Mutating a minibinder against a bacterial DUF2318 domain-containing protein

The starting design is an 84-residue minibinder that sits against a bacterial DUF2318 domain-containing protein, mainly through its third and fourth helices.

Target sequence: MNASGNNPASTPVATNPAPDGTEARDVRIALSELSSTAKFFDYKLSDNKPVRFFVIKSSDGVYRAALDACDTCYHAKKGYHQQGDDMICNNCGLHFHSSQINEVHGGCNPVSLPRTIDGNQLVIKASELETRGRYF

Starting binder sequence: NFEYLGVTEEELLEMIQFFIDNPDEFERVLEEAREKYGDDPMIETLRRVMKKARDGDRDQRLGIAAQLMFEYGPLARRRYRANR

Backbone model:
Amino acid sequence: MNASGNNPASTPVATNPAPDGTEARDVRIALSELSSTAKFFDYKLSDNKPVRFFVIKSSDGVYRAALDACDTCYHAKKGYHQQGDDMICNNCGLHFHSSQINEVHGGCNPVSLPRTIDGNQLVIKASELETRGRYF
Amino acid sequence: NFEYLGVTEEELLEMIQFFIDNPDEFERVLEEAREKYGDDPMIETLRRVMKKARDGDRDQRLGIAAQLMFEYGPLARRRYRANR
């Protein structure tokens, strides 16, 4: 059994810097690429450490982002998979409804990844990813 | 690690083993949790994973134990300590 998460084919979306002084390594994802199916991304930190996150449009219409890791199970390095509206920890098996992402924190809830909507894009600041490397 | 829970890995493994071996005690924790905090989907999902915990490896048992402690620690710890 491989040590990685369930969706190894997902590739990171790295974008060019915006003219308004956004950092070159901010993540920008077109909303048209997002759906109720979680989409997983790899991101390489400035020290080359790989991190993994996912984005999902939950059933309440909200675009949500989280690390593919939690406070409880990150050492097992197994991440999450999706079943319906739930994200399921591949280590402990607990279910976490996707609408809780960014709202409920701690334990095996997927670690919240702050994001904003800028026009037709979901934006995750590079700094938010850089500060969350300990989970990987 | 599990510093944010105030417990060691050894304590977590001992606690989960107690509830694996005493499923009626685990059910009492969940009943008390419902009475004290109200219904929560966490109760059923914890019940589901506890049924499989005996066959889980160390990391799986630690994950389940840590979540139990995070959600219902005072109830679980009290019952575990009273019966060991």

Nobody has measured binding here: every structure and outcome is a computed prediction.

On the binder's third helix, M42, T45, L46 and V49 face the target strand running from G93 to F96. On its fourth helix, D59, Q60 and I64 lie around the target's A76, N91 and C92, while A66, Q67 and F70 meet T72, L94 and the G106 to C108 loop. Near the binder's N-terminus, Y4 rests against the target's D71. Each round mutates the best design so far and is judged against it.

Assume Q60L is introduced. Is binding predicted to drop? Yes, sharply. The binder's Q60 lies against the target's N91 and hydrogen-bonds to it through both backbone and side chain. With leucine, the model cannot place the binder reliably. Leucine has no polar tip, so this design may depend on the side-chain bond.

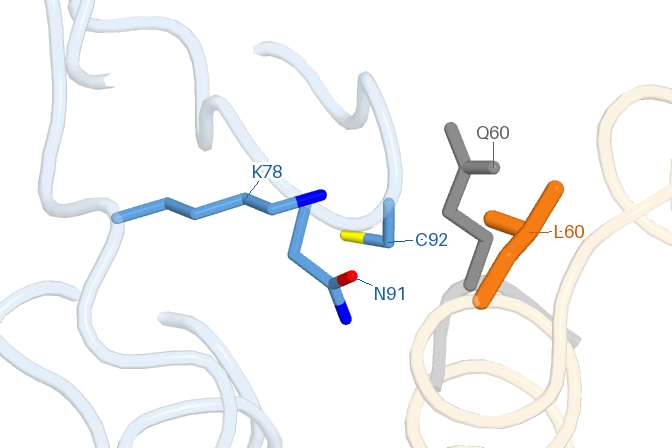
Q60L near the target's K78, N91 and C92, with the old side chain in gray, the new one in orange and target residues in blue. Dashes in these pictures mark polar contacts in a single prediction; the discussion ignores those that don't recur across predictions.

Should I prioritize M42E when choosing which binders to make? No, predicted binding falls steeply. The binder's M42 rests on the target's F96, whereas glutamate only grazes L94 and H95, and the binder's T45 loses its hydrogen bond to the H95 backbone. A charged group is probably a poor substitute for methionine beside that aromatic ring.

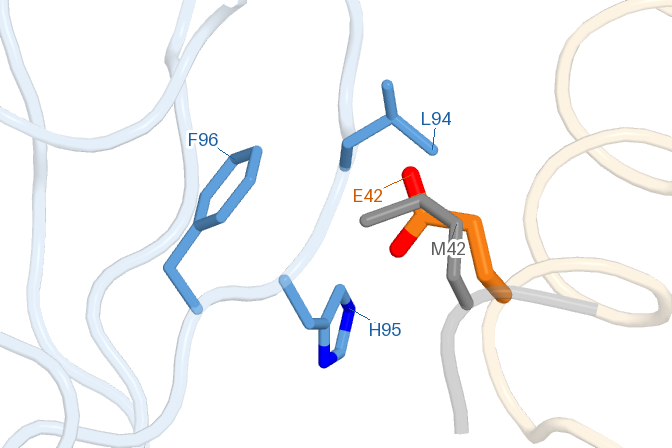
M42E beside the target's L94, H95 and F96.

If the V49S variant were made, would it lose grip on the target? Yes, its modelled grip would loosen greatly. Valine on the third helix covers the target's G93 and L94. Serine gives this up for a hydrogen bond to the target's C92 backbone, which apparently cannot replace a snug nonpolar fit.

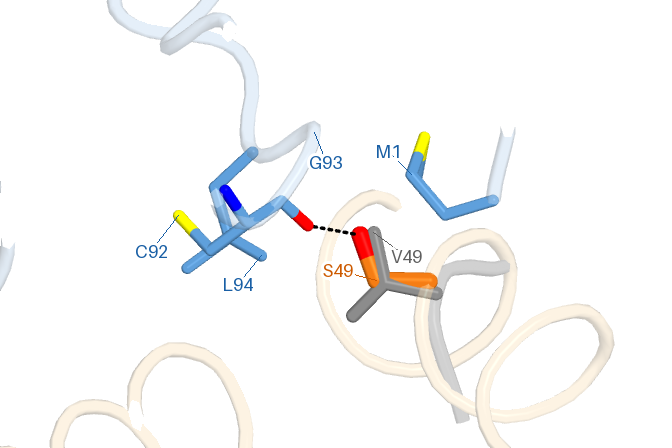
V49S with the target's M1, C92, G93 and L94.

Assume F2M is introduced. Is binding predicted to drop? No, it is predicted to stay about level. In the binder's N-terminal loop, F2 only brushes the target's T72. The flexible methionine settles more fully against it, but the closer contact brings no clear benefit.

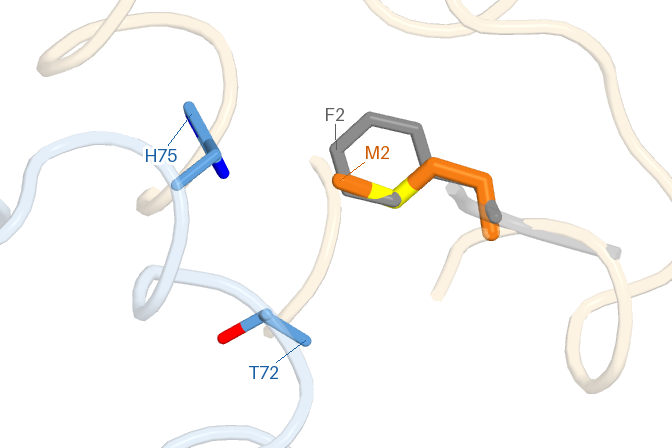
F2M near the target's T72 and H75.

Should I prioritize Q60N? No, predicted binding is far weaker, and no dependable arrangement of the complex emerges. Asparagine keeps glutamine's amide but is one carbon shorter, so it may not reach the backbone of the target's N91. In this design, polarity alone seems insufficient.

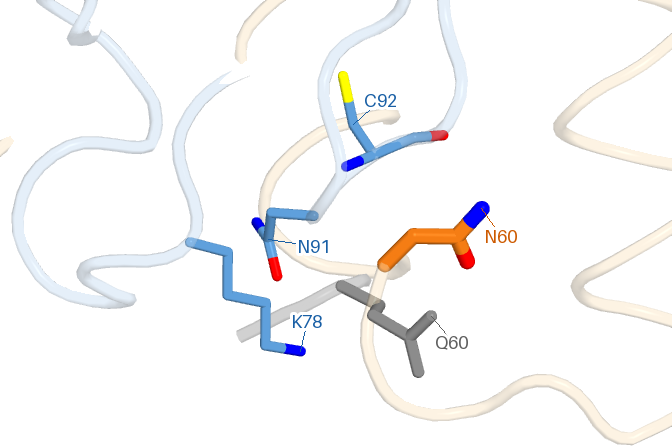
Q60N laid onto the earlier design's pose, near the target's K78, N91 and C92.

Would the I64Y variant lose grip on the target? Yes, its predicted grip would weaken severely. I64, on the binder's fourth helix, nestles against the target's C92. With tyrosine the binder's position becomes uncertain, plausibly because the large ring does not fit there.

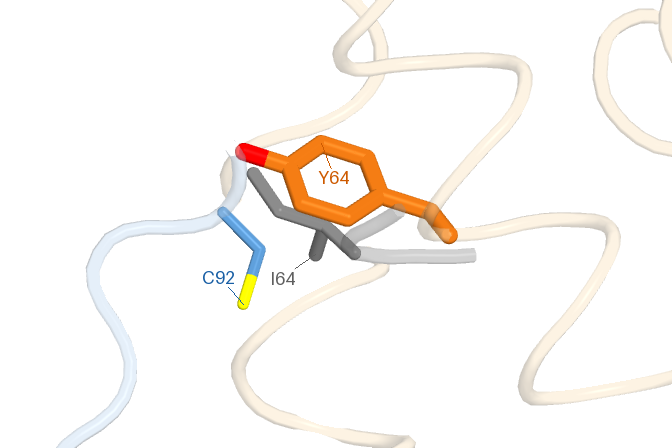
I64Y beside the target's C92.

Assume F2Y is introduced. Is binding predicted to drop? No, it is predicted to rise, and F2Y is carried forward. Like phenylalanine, tyrosine skims the target's T72, and it now also brushes H75. Its hydroxyl may suit this polar edge of the site, though such light contacts do not really explain the gain.

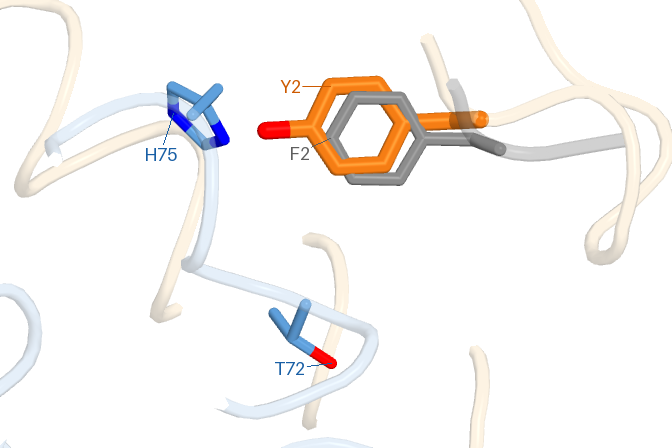
F2Y near the target's T72 and H75.

Should I prioritize T45N? Yes, predicted binding rises substantially, and T45N joins F2Y in the best design so far. Threonine on the third helix touches the target's L94 and hydrogen-bonds to the H95 backbone. Asparagine does both and also lies against H95. Elsewhere in the binder, R48 comes to rest on H95 and Y2 closes in on T72. An amide is a natural partner for exposed strand backbone, and it may seat the whole helix better.

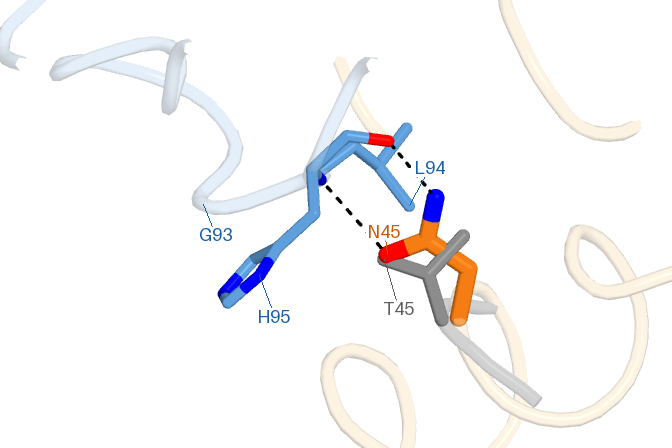
T45N against the target's G93, L94 and H95.

If the Q60R variant were made, would it lose grip? No, its computed grip would stay much the same, so glutamine remains. By now the binder's Q60 holds the target's N91 only through its own backbone. Arginine keeps that bond and stretches along N91 and C92, to no evident advantage.

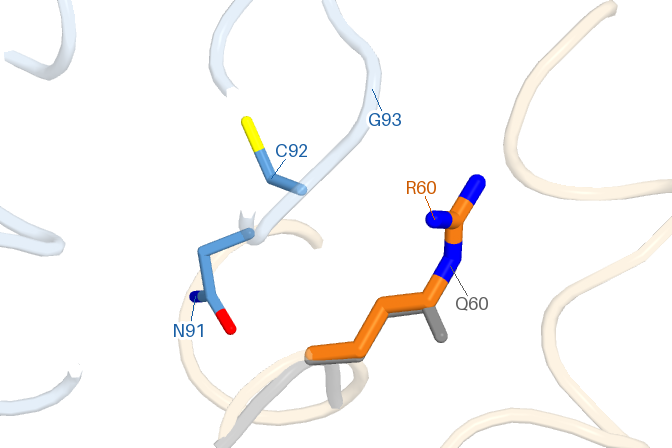
Q60R with the target's N91, C92 and G93.

Assume F70L is introduced. Is binding predicted to drop? Yes, it is. The binder's F70 lies over the target's G106 and G107, while leucine hardly reaches them, and the binder's Y2 also slips from its close contact with T72. Glycines leave the backbone exposed, and a flat ring probably covers it better than a branched chain.

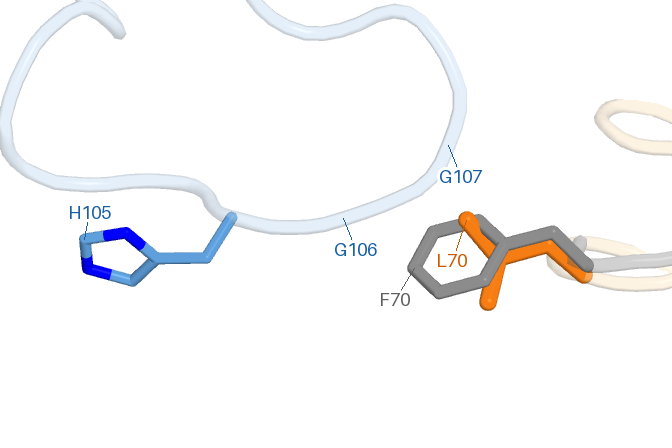
F70L over the target's H105, G106 and G107.

Should I prioritize Q67H? Yes, predicted binding rises, and Q67H is kept alongside F2Y+T45N. Glutamine on the fourth helix touches the target's L94 and hydrogen-bonds to the C108 backbone. Histidine retains both roles and adds contact with F96, G107 and C108, although the binder's Y4 leaves D71. The ring appears to fill the space between strand and loop while still supplying a bonding nitrogen.

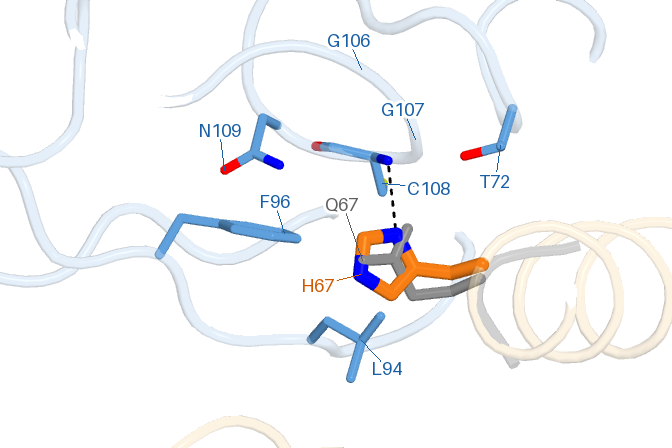
Q67H among the target's T72, L94, F96 and G106 to N109.

If Q60L were made on the present design, would it lose grip? No, its modelled grip would be about the same, and the mutation is not kept. Leucine preserves the backbone hydrogen bond to the target's N91, and the binder's Y4 gains one to the D71 backbone. The same mutation was very damaging in the starting design. A likely reason for the difference is that the interface has gained support elsewhere and no longer relies on the glutamine side chain.

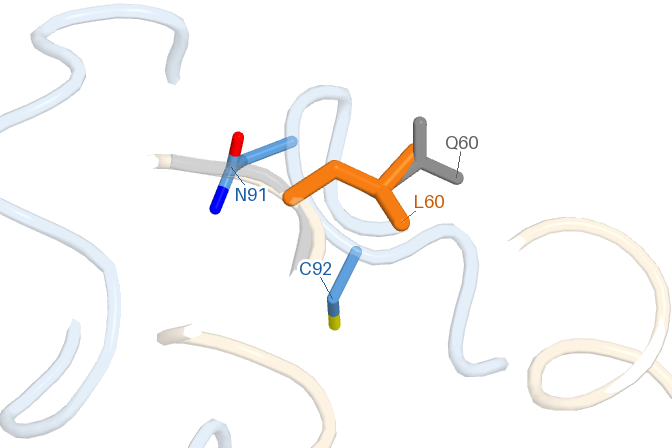
Q60L beside the target's N91 and C92.

Assume I64V is introduced. Is binding predicted to drop? No, it should stay roughly level, and isoleucine stays. Valine still meets the target's C92, while the binder's Y4 regains contact with D71 and hydrogen-bonds to its backbone. A slightly smaller branched side chain seems sufficient here.

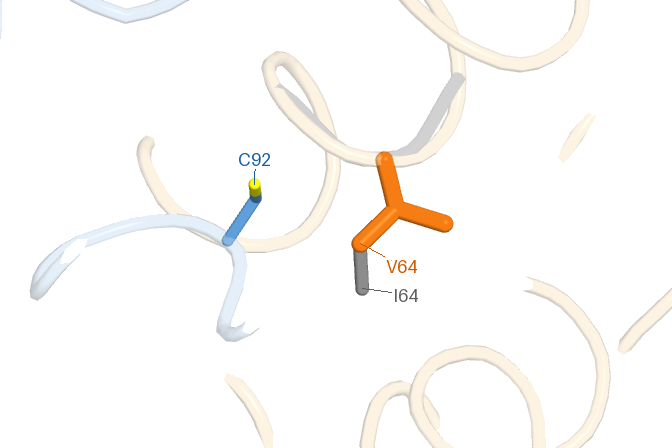
I64V beside the target's C92.

Should I prioritize F70H? There is no particular reason to, since predicted binding is essentially unchanged, and phenylalanine stays. Histidine covers the target's G106 and G107 as before and adds a hydrogen bond to the H105 backbone, while the binder's Y4 returns to D71. Taken with the leucine result, this suggests that a flat ring matters more than hydrophobicity.

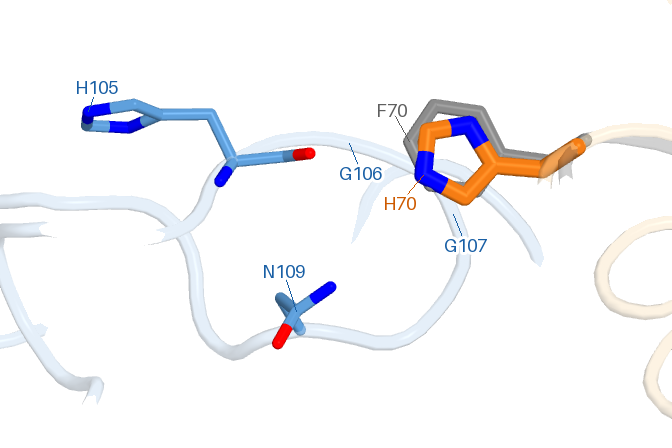
F70H with the target's H105, G106, G107 and N109.

Would the Q60H variant lose grip on the target? No, its predicted grip would hardly change, so it is not carried forward. Histidine keeps the backbone bond to the target's N91 and adds contact with C92. Any side chain but proline leaves that backbone group available, which may explain the tolerance.

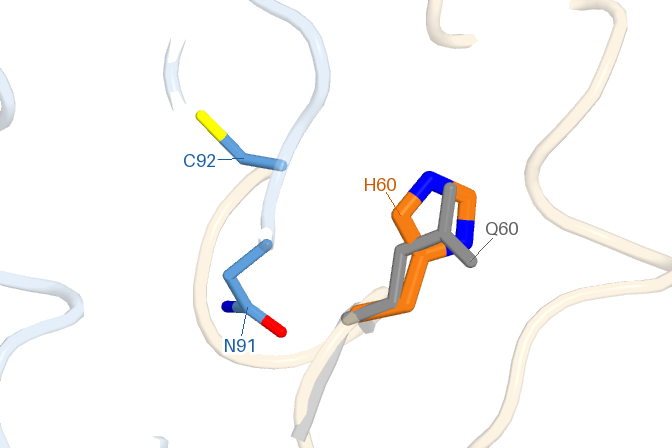
Q60H beside the target's N91 and C92.

Assume V49W is introduced. Is binding predicted to drop? Yes, heavily. Where valine sits neatly on the target's G93 and L94, tryptophan leaves the model without a trustworthy placement for the binder. Its bulk probably keeps the third helix from approaching the strand.

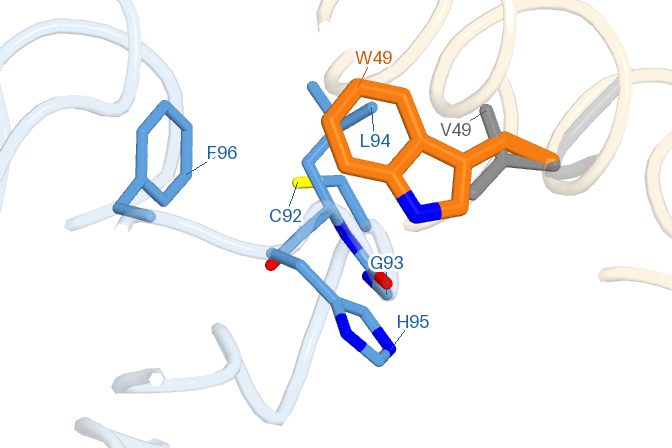
V49W laid onto the earlier design's pose, by the target's C92 to F96.

The best design overall is F2Y+T45N+Q67H. It is predicted to bind far better than the starting design, and its interface is modelled with confidence.

Final binder sequence: NYEYLGVTEEELLEMIQFFIDNPDEFERVLEEAREKYGDDPMIENLRRVMKKARDGDRDQRLGIAAHLMFEYGPLARRRYRANR

In this model, the binder's Y2 hydrogen-bonds to the target's T72 backbone and to H75. The binder's D59 also bonds to H75, and its N1 to the target's Y74.

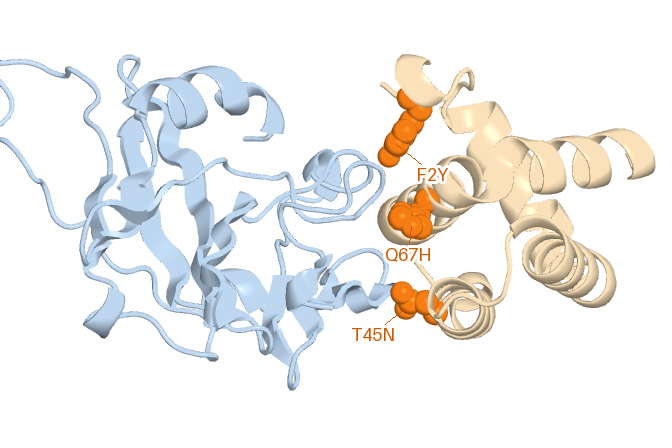
The final complex, with the target in pale blue, the binder in pale orange and side chains that differ from the start as orange spheres.

The predictions favor a binder that fits closely along the target's G93 to F96 strand and the neighboring glycine loop. They prefer asparagine at binder position 45 and histidine at 67, each combining surface contact with a hydrogen bond to target backbone, at H95 and C108 respectively. They favor compact nonpolar side chains in the close quarters: valine at 49 against G93 and L94, and isoleucine or valine at 64 against C92. Position 70 does best with a flat ring, phenylalanine or histidine, over G106 and G107, and position 2 with tyrosine beside T72 and H75.

The predictions argue against bulky aromatics at 49 and 64, serine at 49, glutamate in place of methionine at 42, and leucine at 70. At position 60, facing the target's N91, they favor keeping glutamine in the starting design, but accept arginine, leucine or histidine once the rest of the interface has improved.